Scientist: The target is an Ig-like domain repeat protein from the bacterium Agromyces, and the sequence here may be one domain of it. The binder is a 72-residue minibinder. Here are the two starting sequences.
Target: MRILSRTTLALTAAAAIATFGIAAPAHAAPPAHSNAPSASAMAGAPAGQDVTITYDLNRGAQAVADQVCELDGGEVPCDDVADSTTKKASTYSVDLTGLSVGDHVFTVTFVLTDGGTASASAEFTIEQTLEEACAYLTGILTTSETETWVWKCIANPYTGSIPTVIELVETGIEVLTPYCPSGDFAGSFASAPPLLGEWYCNA
Starting binder: QGEIEIRFRVKRLPDDSDGERPKYKVEIIIEDDDGEPRPEEAESDSPEEALKALLEFIKMALPELEEEEEED

Predicted complex (target, then binder):
Amino acid sequence: MRILSRTTLALTAAAAIATFGIAAPAHAAPPAHSNAPSASAMAGAPAGQDVTITYDLNRGAQAVADQVCELDGGEVPCDDVADSTTKKASTYSVDLTGLSVGDHVFTVTFVLTDGGTASASAEFTIEQTLEEACAYLTGILTTSETETWVWKCIANPYTGSIPTVIELVETGIEVLTPYCPSGDFAGSFASAPPLLGEWYCNA
Amino acid sequence: QGEIEIRFRVKRLPDDSDGERPKYKVEIIIEDDDGEPRPEEAESDSPEEALKALLEFIKMALPELEEEEEED
């Protein structure tokens, strides 16, 4: 394998000073860009449906004029006050709570007082527990080490009707099957009293 | 109209070198208060397709539900 250094002499046009015909040097002057703002973000390990995002700004000598925080493209509150600040950097954290199950993207964008910007994103996944999934379906979770099944989610009450039973079967398969490591998932639902239905995972 | 009980099972089939077949098996047993159990089964490559197969079997196994909606 050969290392071929291809130095592209790019004339990085310095922003031309459009005032009064004074041309700035067109060549890469020592750039203030060695201090250009940058950001990073990291999601902590989720705790149930909650997560703490930590994010950092390397701002140089500039002050923060604004922060915009987004979760999945929707605006959410930022941390108003840095958790810690050095001469050139600030660290923040935000608690996101009650998140839906699934993949999420947090994005922060900083605007500095000189108009500079920096942004960062953190991706994370909220995993629902089995107990939470069963409760979402309004069921009560039971586990066993002695039965043919390792867990049941017992739906009670539900409205008895053929359409409702079909919907419960369908929804329970979608929501609960991922929690069955054996891959042997079953259930039983009646359309009339006694209205006792269940989803369960066999051993 | 009638009362039913639906019993079902979704089973993840072994995924591997000797199985080039669907990854899930869906079984349904429909019991009404008048008849014998009516078992149906299908195989599908995905949980979503297993759900679609389950829906089709429920709709086909309950023709009175479809006929009542369509009769009017």
What does the site look like?

Colleague: It has two parts. A target helix running from I162 to T177 shows a greasy face, with the acidic E170 and E174 along it. Beside it lies a target strand, D184 to A190, flanked by loop residues such as G183 and S191. The binder's first strand, I4 to R12, pairs backbone to backbone with that strand, while its helix lies along the target's helix. The structures and the verdicts below are all computed; nobody has measured binding.

Scientist: Take I4L+I6L+L62K first. In the starting design, the first incumbent, I4 touches the target's I162 and pairs with S191, I6 touches V165 and pairs with F189, and L62 only grazes I162 and I166. Do these substitutions strengthen the binding of the binder to the target?

Colleague: No, binding is predicted to get much weaker, so the incumbent stays. The model finds no placement it trusts, so there are no new contacts to read. L62K puts a charge beside greasy residues, which may hurt, but the three changes can't be separated.

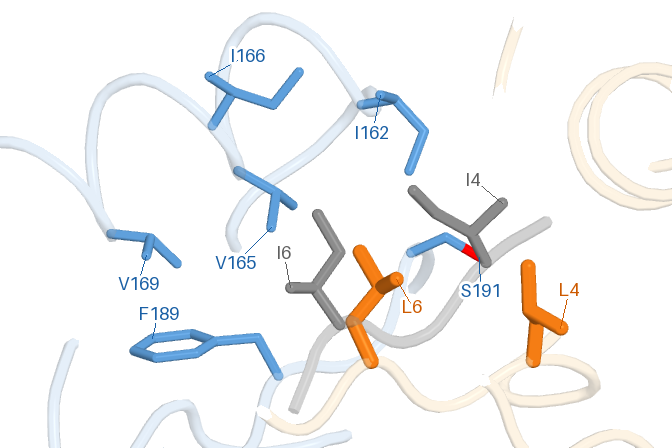
I4L and I6L near target residues I162, V165, I166, V169, F189 and S191, with the old side chains gray, the new ones orange and the target's residues blue. The close-ups each come from a single predicted structure, whose polar contacts are dashed; the description keeps to bonds found in a majority of the models.

Scientist: Next, E3T+F8W+R9S. E3 rests on the target's A192. F8 sits among V169, I173, F185, A186, G187, F189 and W199, and R9 forms a salt bridge with D184. Would you be able to tell me whether this damages the interface?

Colleague: Yes, binding is predicted to suffer, and the incumbent stays. T3 keeps A192, W8 loses F185 and F189 while gaining S188, and S9 keeps only A186. Serine has no charge to offer D184, a plausible part of the loss, though W8 changes too.

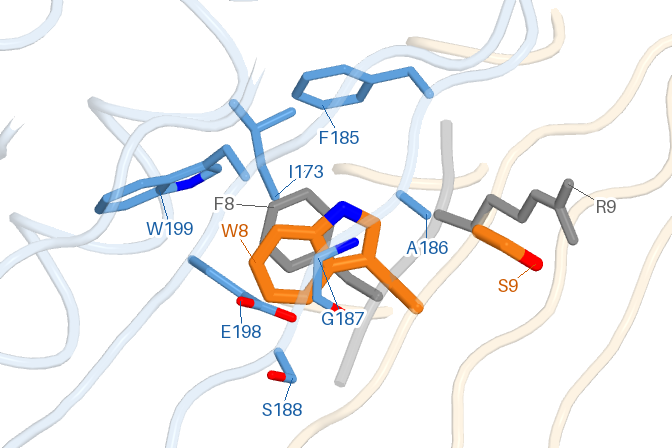
F8W and R9S beside target residues I173, F185, A186, G187, S188, E198 and W199.

Scientist: What about R9E+L55W? R9 pairs with the target's D184 and touches A186; L55, on the binder's helix, lies against E170. Is this candidate worse at binding than the incumbent?

Colleague: Yes, much worse by prediction, and it is set aside. The modelled complex has no dependable arrangement. R9E would bring a negative charge towards the negative D184, a likely problem, but L55W may contribute.

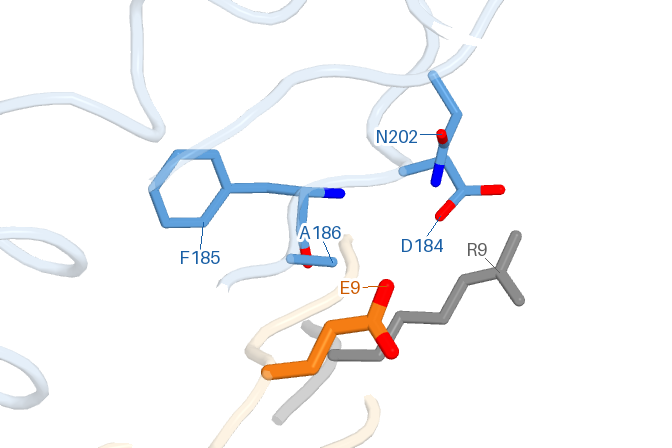
R9E, laid onto the earlier design's pose, near target residues D184, F185, A186 and N202.

Scientist: Now I4Q+F8R+K11R. I4 touches the target's I162 and pairs with S191, F8 fills the greasy pocket between helix and strand, and K11 only brushes G183 and D184. Would this be a stronger or a weaker candidate?

Colleague: Much weaker, the predictions suggest, so the incumbent is unchanged. Again the binder can't be placed reliably. Polar Q4 and charged R8 both replace greasy side chains in greasy surroundings, which probably counts against them; which matters more is unknown.

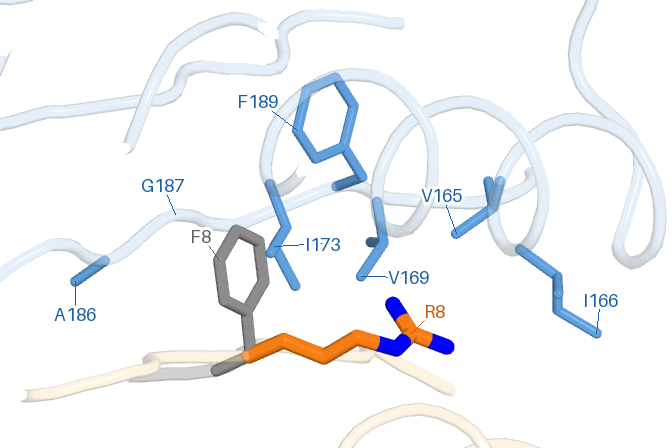
F8R, laid onto the earlier design's pose, near target residues V165, I166, V169, I173, A186, G187 and F189.

Scientist: Then E5Q+L55F. E5 hydrogen-bonds to the target's S188, and L55 rests on E170. Does this pair strengthen binding?

Colleague: No, binding is predicted to get weaker; the incumbent holds its place. Q5 has only glancing contact with S188, F189 and A190, and the hydrogen bond is gone. F55 keeps E170 and reaches I173. The lost bond may outweigh the extra greasy contact, but neither change is tested alone.

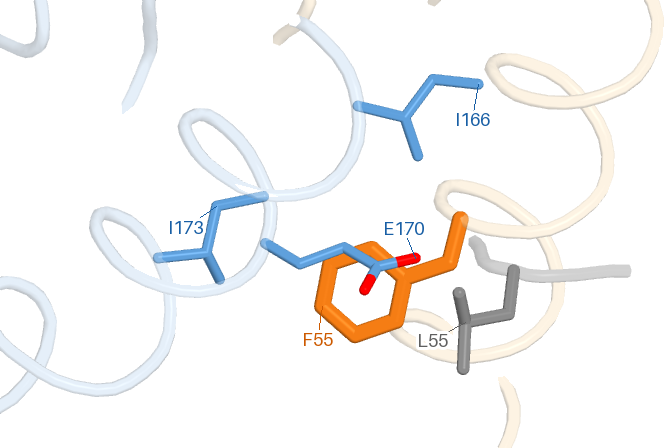
L55F beside target residues I166, E170 and I173.

Scientist: Consider I6L+F8W. I6 touches the target's V165 and pairs with F189; F8 is in its pocket. Does this damage the interface?

Colleague: Yes, binding is expected to suffer, and nothing is carried forward. L6 keeps the backbone pairing but loses V165. W8 keeps its own pairing with G187 but no longer touches F185 or F189. Tryptophan's bulk may fit this pocket less well than phenylalanine, though L6 shares the blame.

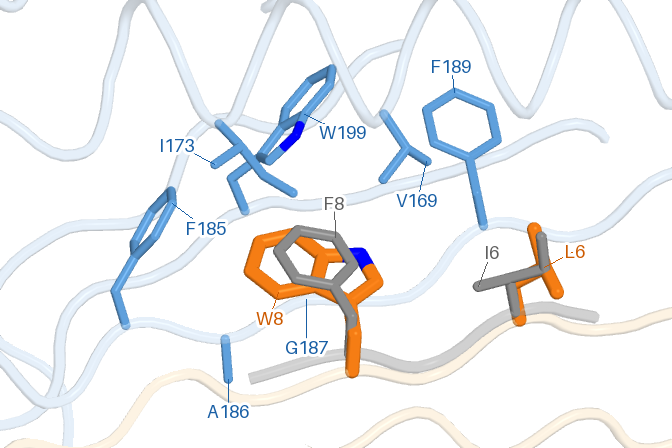
I6L and F8W among target residues V169, I173, F185, A186, G187, F189 and W199.

Scientist: Next, L55K+K59R, both on the binder's helix. L55 lies against the target's E170, and K59 has no lasting contact. Is this candidate worse than the incumbent?

Colleague: No, it's predicted to be better, and it becomes the new incumbent. K55 still lies against E170, R59 makes no lasting contact, and F8 loses F189. A positive charge near the acidic E170 is a reasonable explanation, though the two changes arrive together.

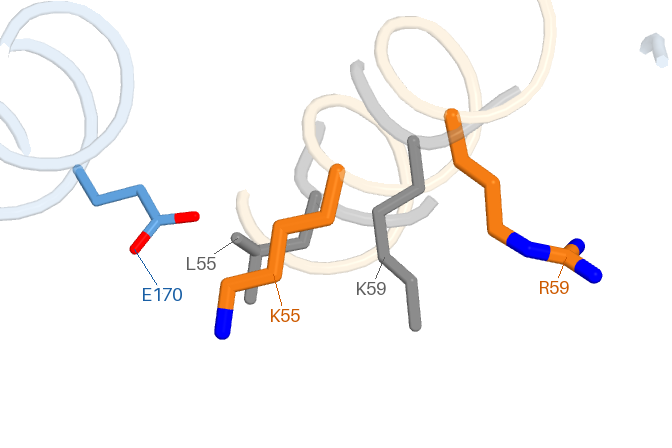
L55K and K59R near target residue E170, with the old binder laid onto the new pose.

Scientist: From there, D45R+K55T. D45 sits in a loop away from the target, and K55 touches E170. Stronger or weaker?

Colleague: Weaker, by prediction, so K55 stays in the incumbent. T55 still touches E170 and R45 touches nothing. Threonine is shorter and uncharged, so it probably answers E170 less well than lysine.

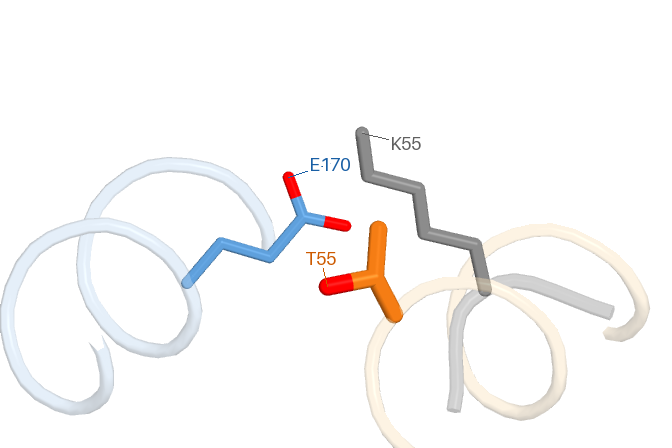
K55T beside target residue E170.

Scientist: How about E48R+L65N+E69H, all on the binder's helix? Only L65 has a lasting contact, with the target's I162. Does this strengthen binding?

Colleague: No, it is predicted to weaken it, and the incumbent remains. N65 loses I162, while R48 and H69 gain nothing. Elsewhere F8 regains F189 and K55 forms a salt bridge with E170, yet the verdict is still worse. Swapping greasy leucine for polar asparagine is a likely contributor.

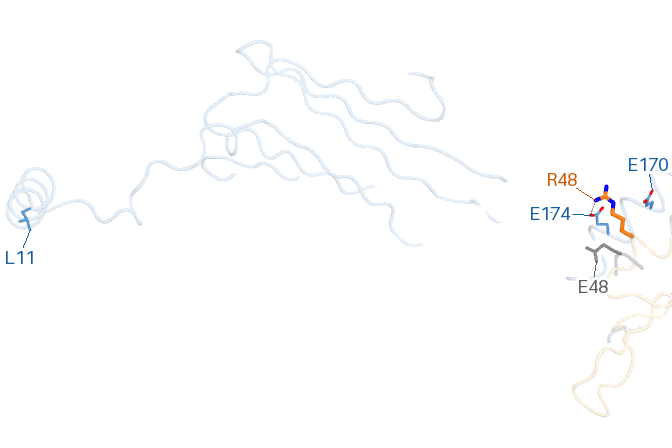
E48R with target residues L11, E170 and E174 drawn.

Scientist: And E43Q+D45K+E56K? None of the three original residues has a lasting contact with the target. Is the interface damaged?

Colleague: No, binding is predicted to hold about level, so the incumbent is kept. The new residues don't settle on the target either, which fits the flat result.

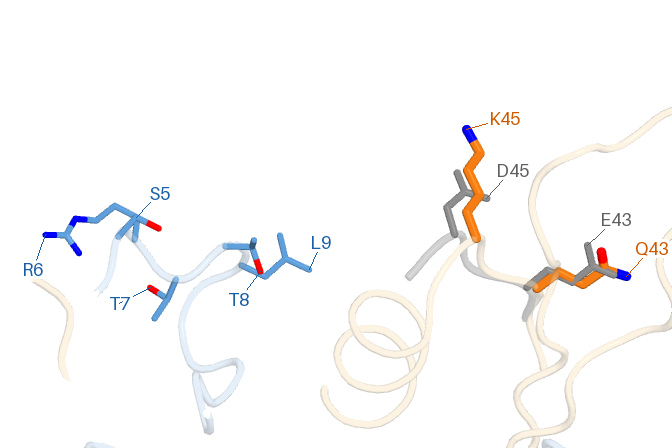
E43Q and D45K with target residues S5, R6, T7, T8 and L9 drawn.

Scientist: Try D45T+K55I. D45 is clear of the target; K55 lies against E170. Is the candidate worse than the incumbent?

Colleague: Yes, it's predicted to be worse, and K55 survives again. I55 keeps E170, F8 regains F189, and the binder's L65 gains P163. Those extra contacts don't rescue it, perhaps because isoleucine has no charge to set against E170.

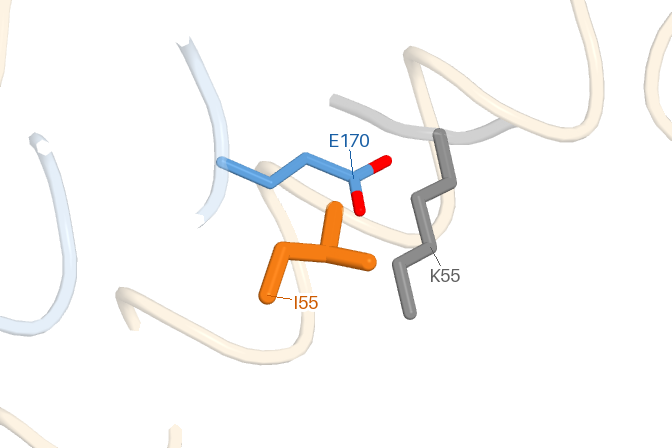
K55I beside target residue E170.

Scientist: Now E43D+S44A, on a binder strand with no lasting target contact at either position. Stronger or weaker?

Colleague: Neither; it's predicted to be equivalent, and the incumbent stays. D43 and A44 remain off the target, though F8 regains F189. Small changes away from the interface plausibly matter little.

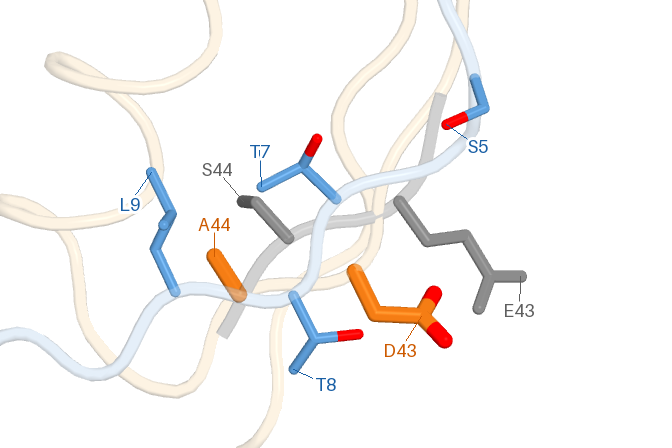
E43D and S44A with target residues S5, T7, T8 and L9 drawn.

Scientist: F57D+I58L is next. F57 has no lasting target contact, while I58 rests on the target's I166. Does it strengthen binding?

Colleague: No, binding is predicted to weaken, and the incumbent stands. The binder shifts: L58 merely skims I166 and L54 loses I173, while F8 gains F189 and V10 gains I173 and F185. Weaker greasy contact along the helix may be the cost, but F57D could also be responsible.

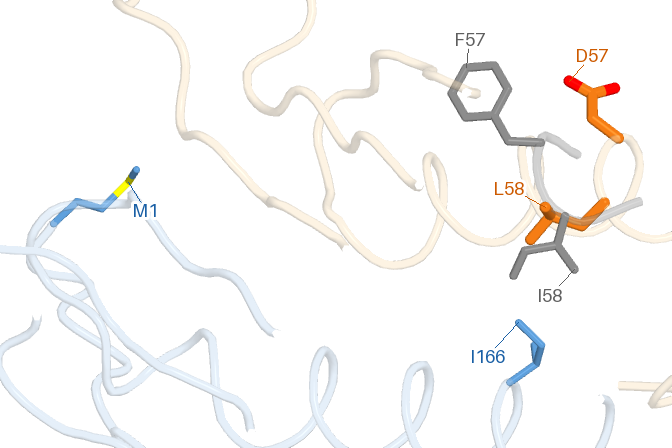
F57D and I58L with target residues M1 and I166 drawn.

Scientist: What of F8L+K23E+K55E? F8 now touches V169, I173, F185, A186, G187 and W199. K55 touches E170, and K23 is off the target. Does this damage the interface?

Colleague: Yes, severely, according to the predictions; the incumbent stays. No trustworthy pose emerges. K55E sets like charge against E170, and F8L removes an aromatic ring, so either could plausibly hurt.

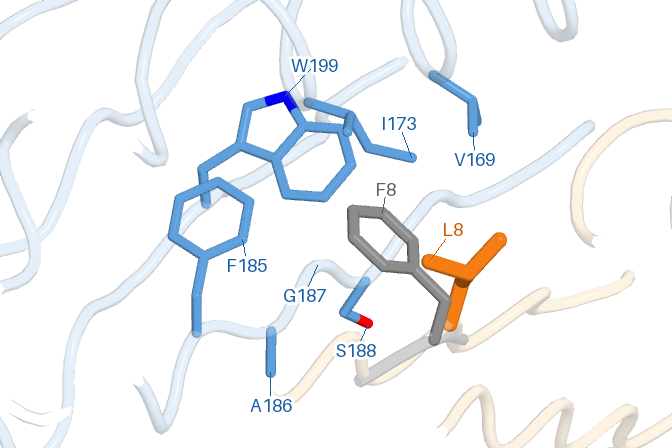
F8L near target residues V169, I173, F185, A186, G187, S188 and W199.

Scientist: Then R12D+E43Q. R12 touches and pairs with the target's G183, and E43 has no lasting contact. Worse than the incumbent?

Colleague: Yes, far worse by prediction, so R12 is retained. D12 keeps both contacts with G183, but the binder shifts, and E3 loses A192 while I4 loses I162. Reversing the charge close to the acidic D184 may be the trouble. E43Q was in an earlier candidate that came out level, but R12D isn't tested alone.

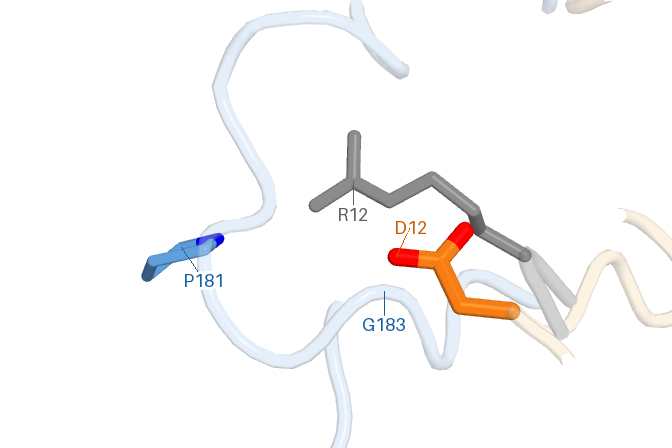
R12D near target residues P181 and G183.

Scientist: Next, F8Y+A42L+D45L. F8 is in its pocket; A42 and D45 are off the target. Stronger or weaker?

Colleague: Much weaker, it's predicted, and the incumbent is untouched. The model can't settle on a pose. Y8 keeps the ring but adds a polar group in a greasy pocket, a possible cause; the two new leucines can't be excluded.

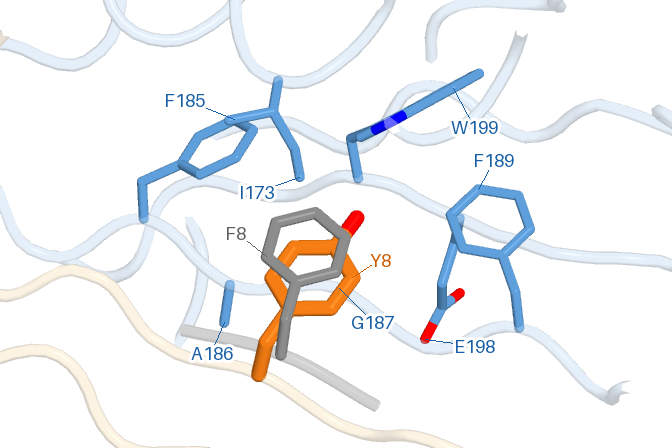
F8Y near target residues I173, F185, A186, G187, F189, E198 and W199.

Scientist: E43K+M60F? Neither original residue has a lasting contact with the target. Does this strengthen binding?

Colleague: No, it is predicted to weaken it, and the incumbent remains. K43 and F60 stay off the target, and L65 even gains I166. The contacts don't explain the drop.

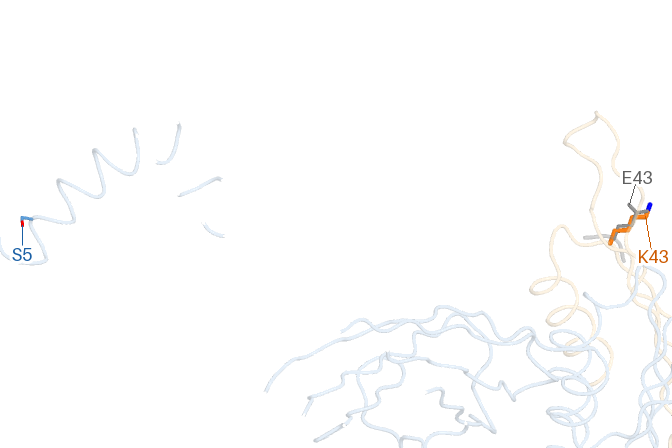
E43K with target residue S5 drawn.

Scientist: Now E3T+V10I+L51K. E3 rests on the target's A192, V10 pairs with F185, and L51 touches I173. Does this damage the interface?

Colleague: No, binding is predicted to improve, and this candidate becomes the incumbent. T3 and I10 keep their contacts. K51 keeps I173, adds E174 and T177, and forms a salt bridge with E174. That charge pairing is the likeliest gain, though the three changes aren't separated.

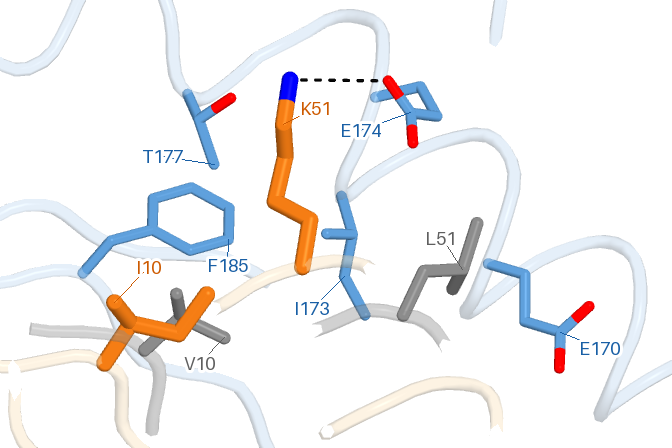
V10I and L51K near target residues E170, I173, E174, T177 and F185.

Scientist: Which design is best overall?

Colleague: That last candidate, predicted to be far better than the starting design. It carries L55K, K59R, E3T, V10I and L51K. In its final model K55 also bridges to E174, and R59 to E170.
Final binder: QGTIEIRFRIKRLPDDSDGERPKYKVEIIIEDDDGEPRPEEAESDSPEEAKKALKEFIRMALPELEEEEEED

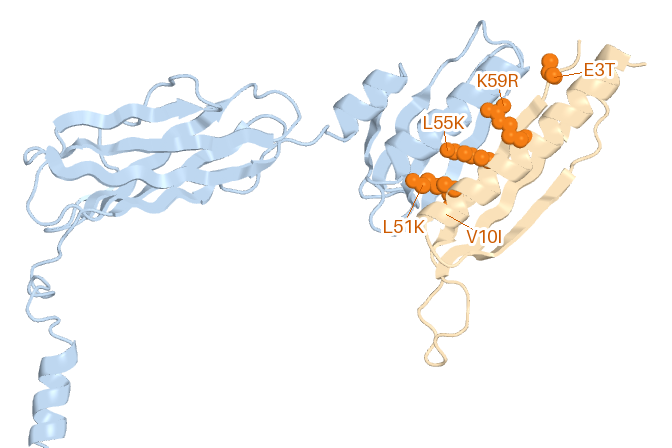
The whole final complex, with the target pale blue, the binder pale orange and the side chains that differ from the start shown as orange spheres.

Scientist: So what does this target want from a binder?

Colleague: The predictions favor a binder strand that pairs with the target's G183 to S191 through positions 4, 6, 8, 10 and 12. Position 8 should stay phenylalanine: every candidate with tryptophan, arginine, leucine or tyrosine there does worse, always alongside other changes. Isoleucine looks safest at 4 and 6, and I10 is compatible with the best design. Keep arginine at 9, facing D184, and at 12; acidic replacements accompany large losses.

On the helix, the acidic E170 and E174 favor positive side chains. Lysine at 55 belongs to the improved designs, whereas candidates with tryptophan, phenylalanine, threonine, isoleucine or glutamate there all fall behind. K51 and R59 fit the same pattern, though neither is isolated. Keep greasy residues at 54 and 58 for I173 and I166, and be wary of a polar residue at 65. Positions 43 and 45 tolerate some changes, but being off the interface is no guarantee: E43K+M60F is predicted to be worse without a visible reason.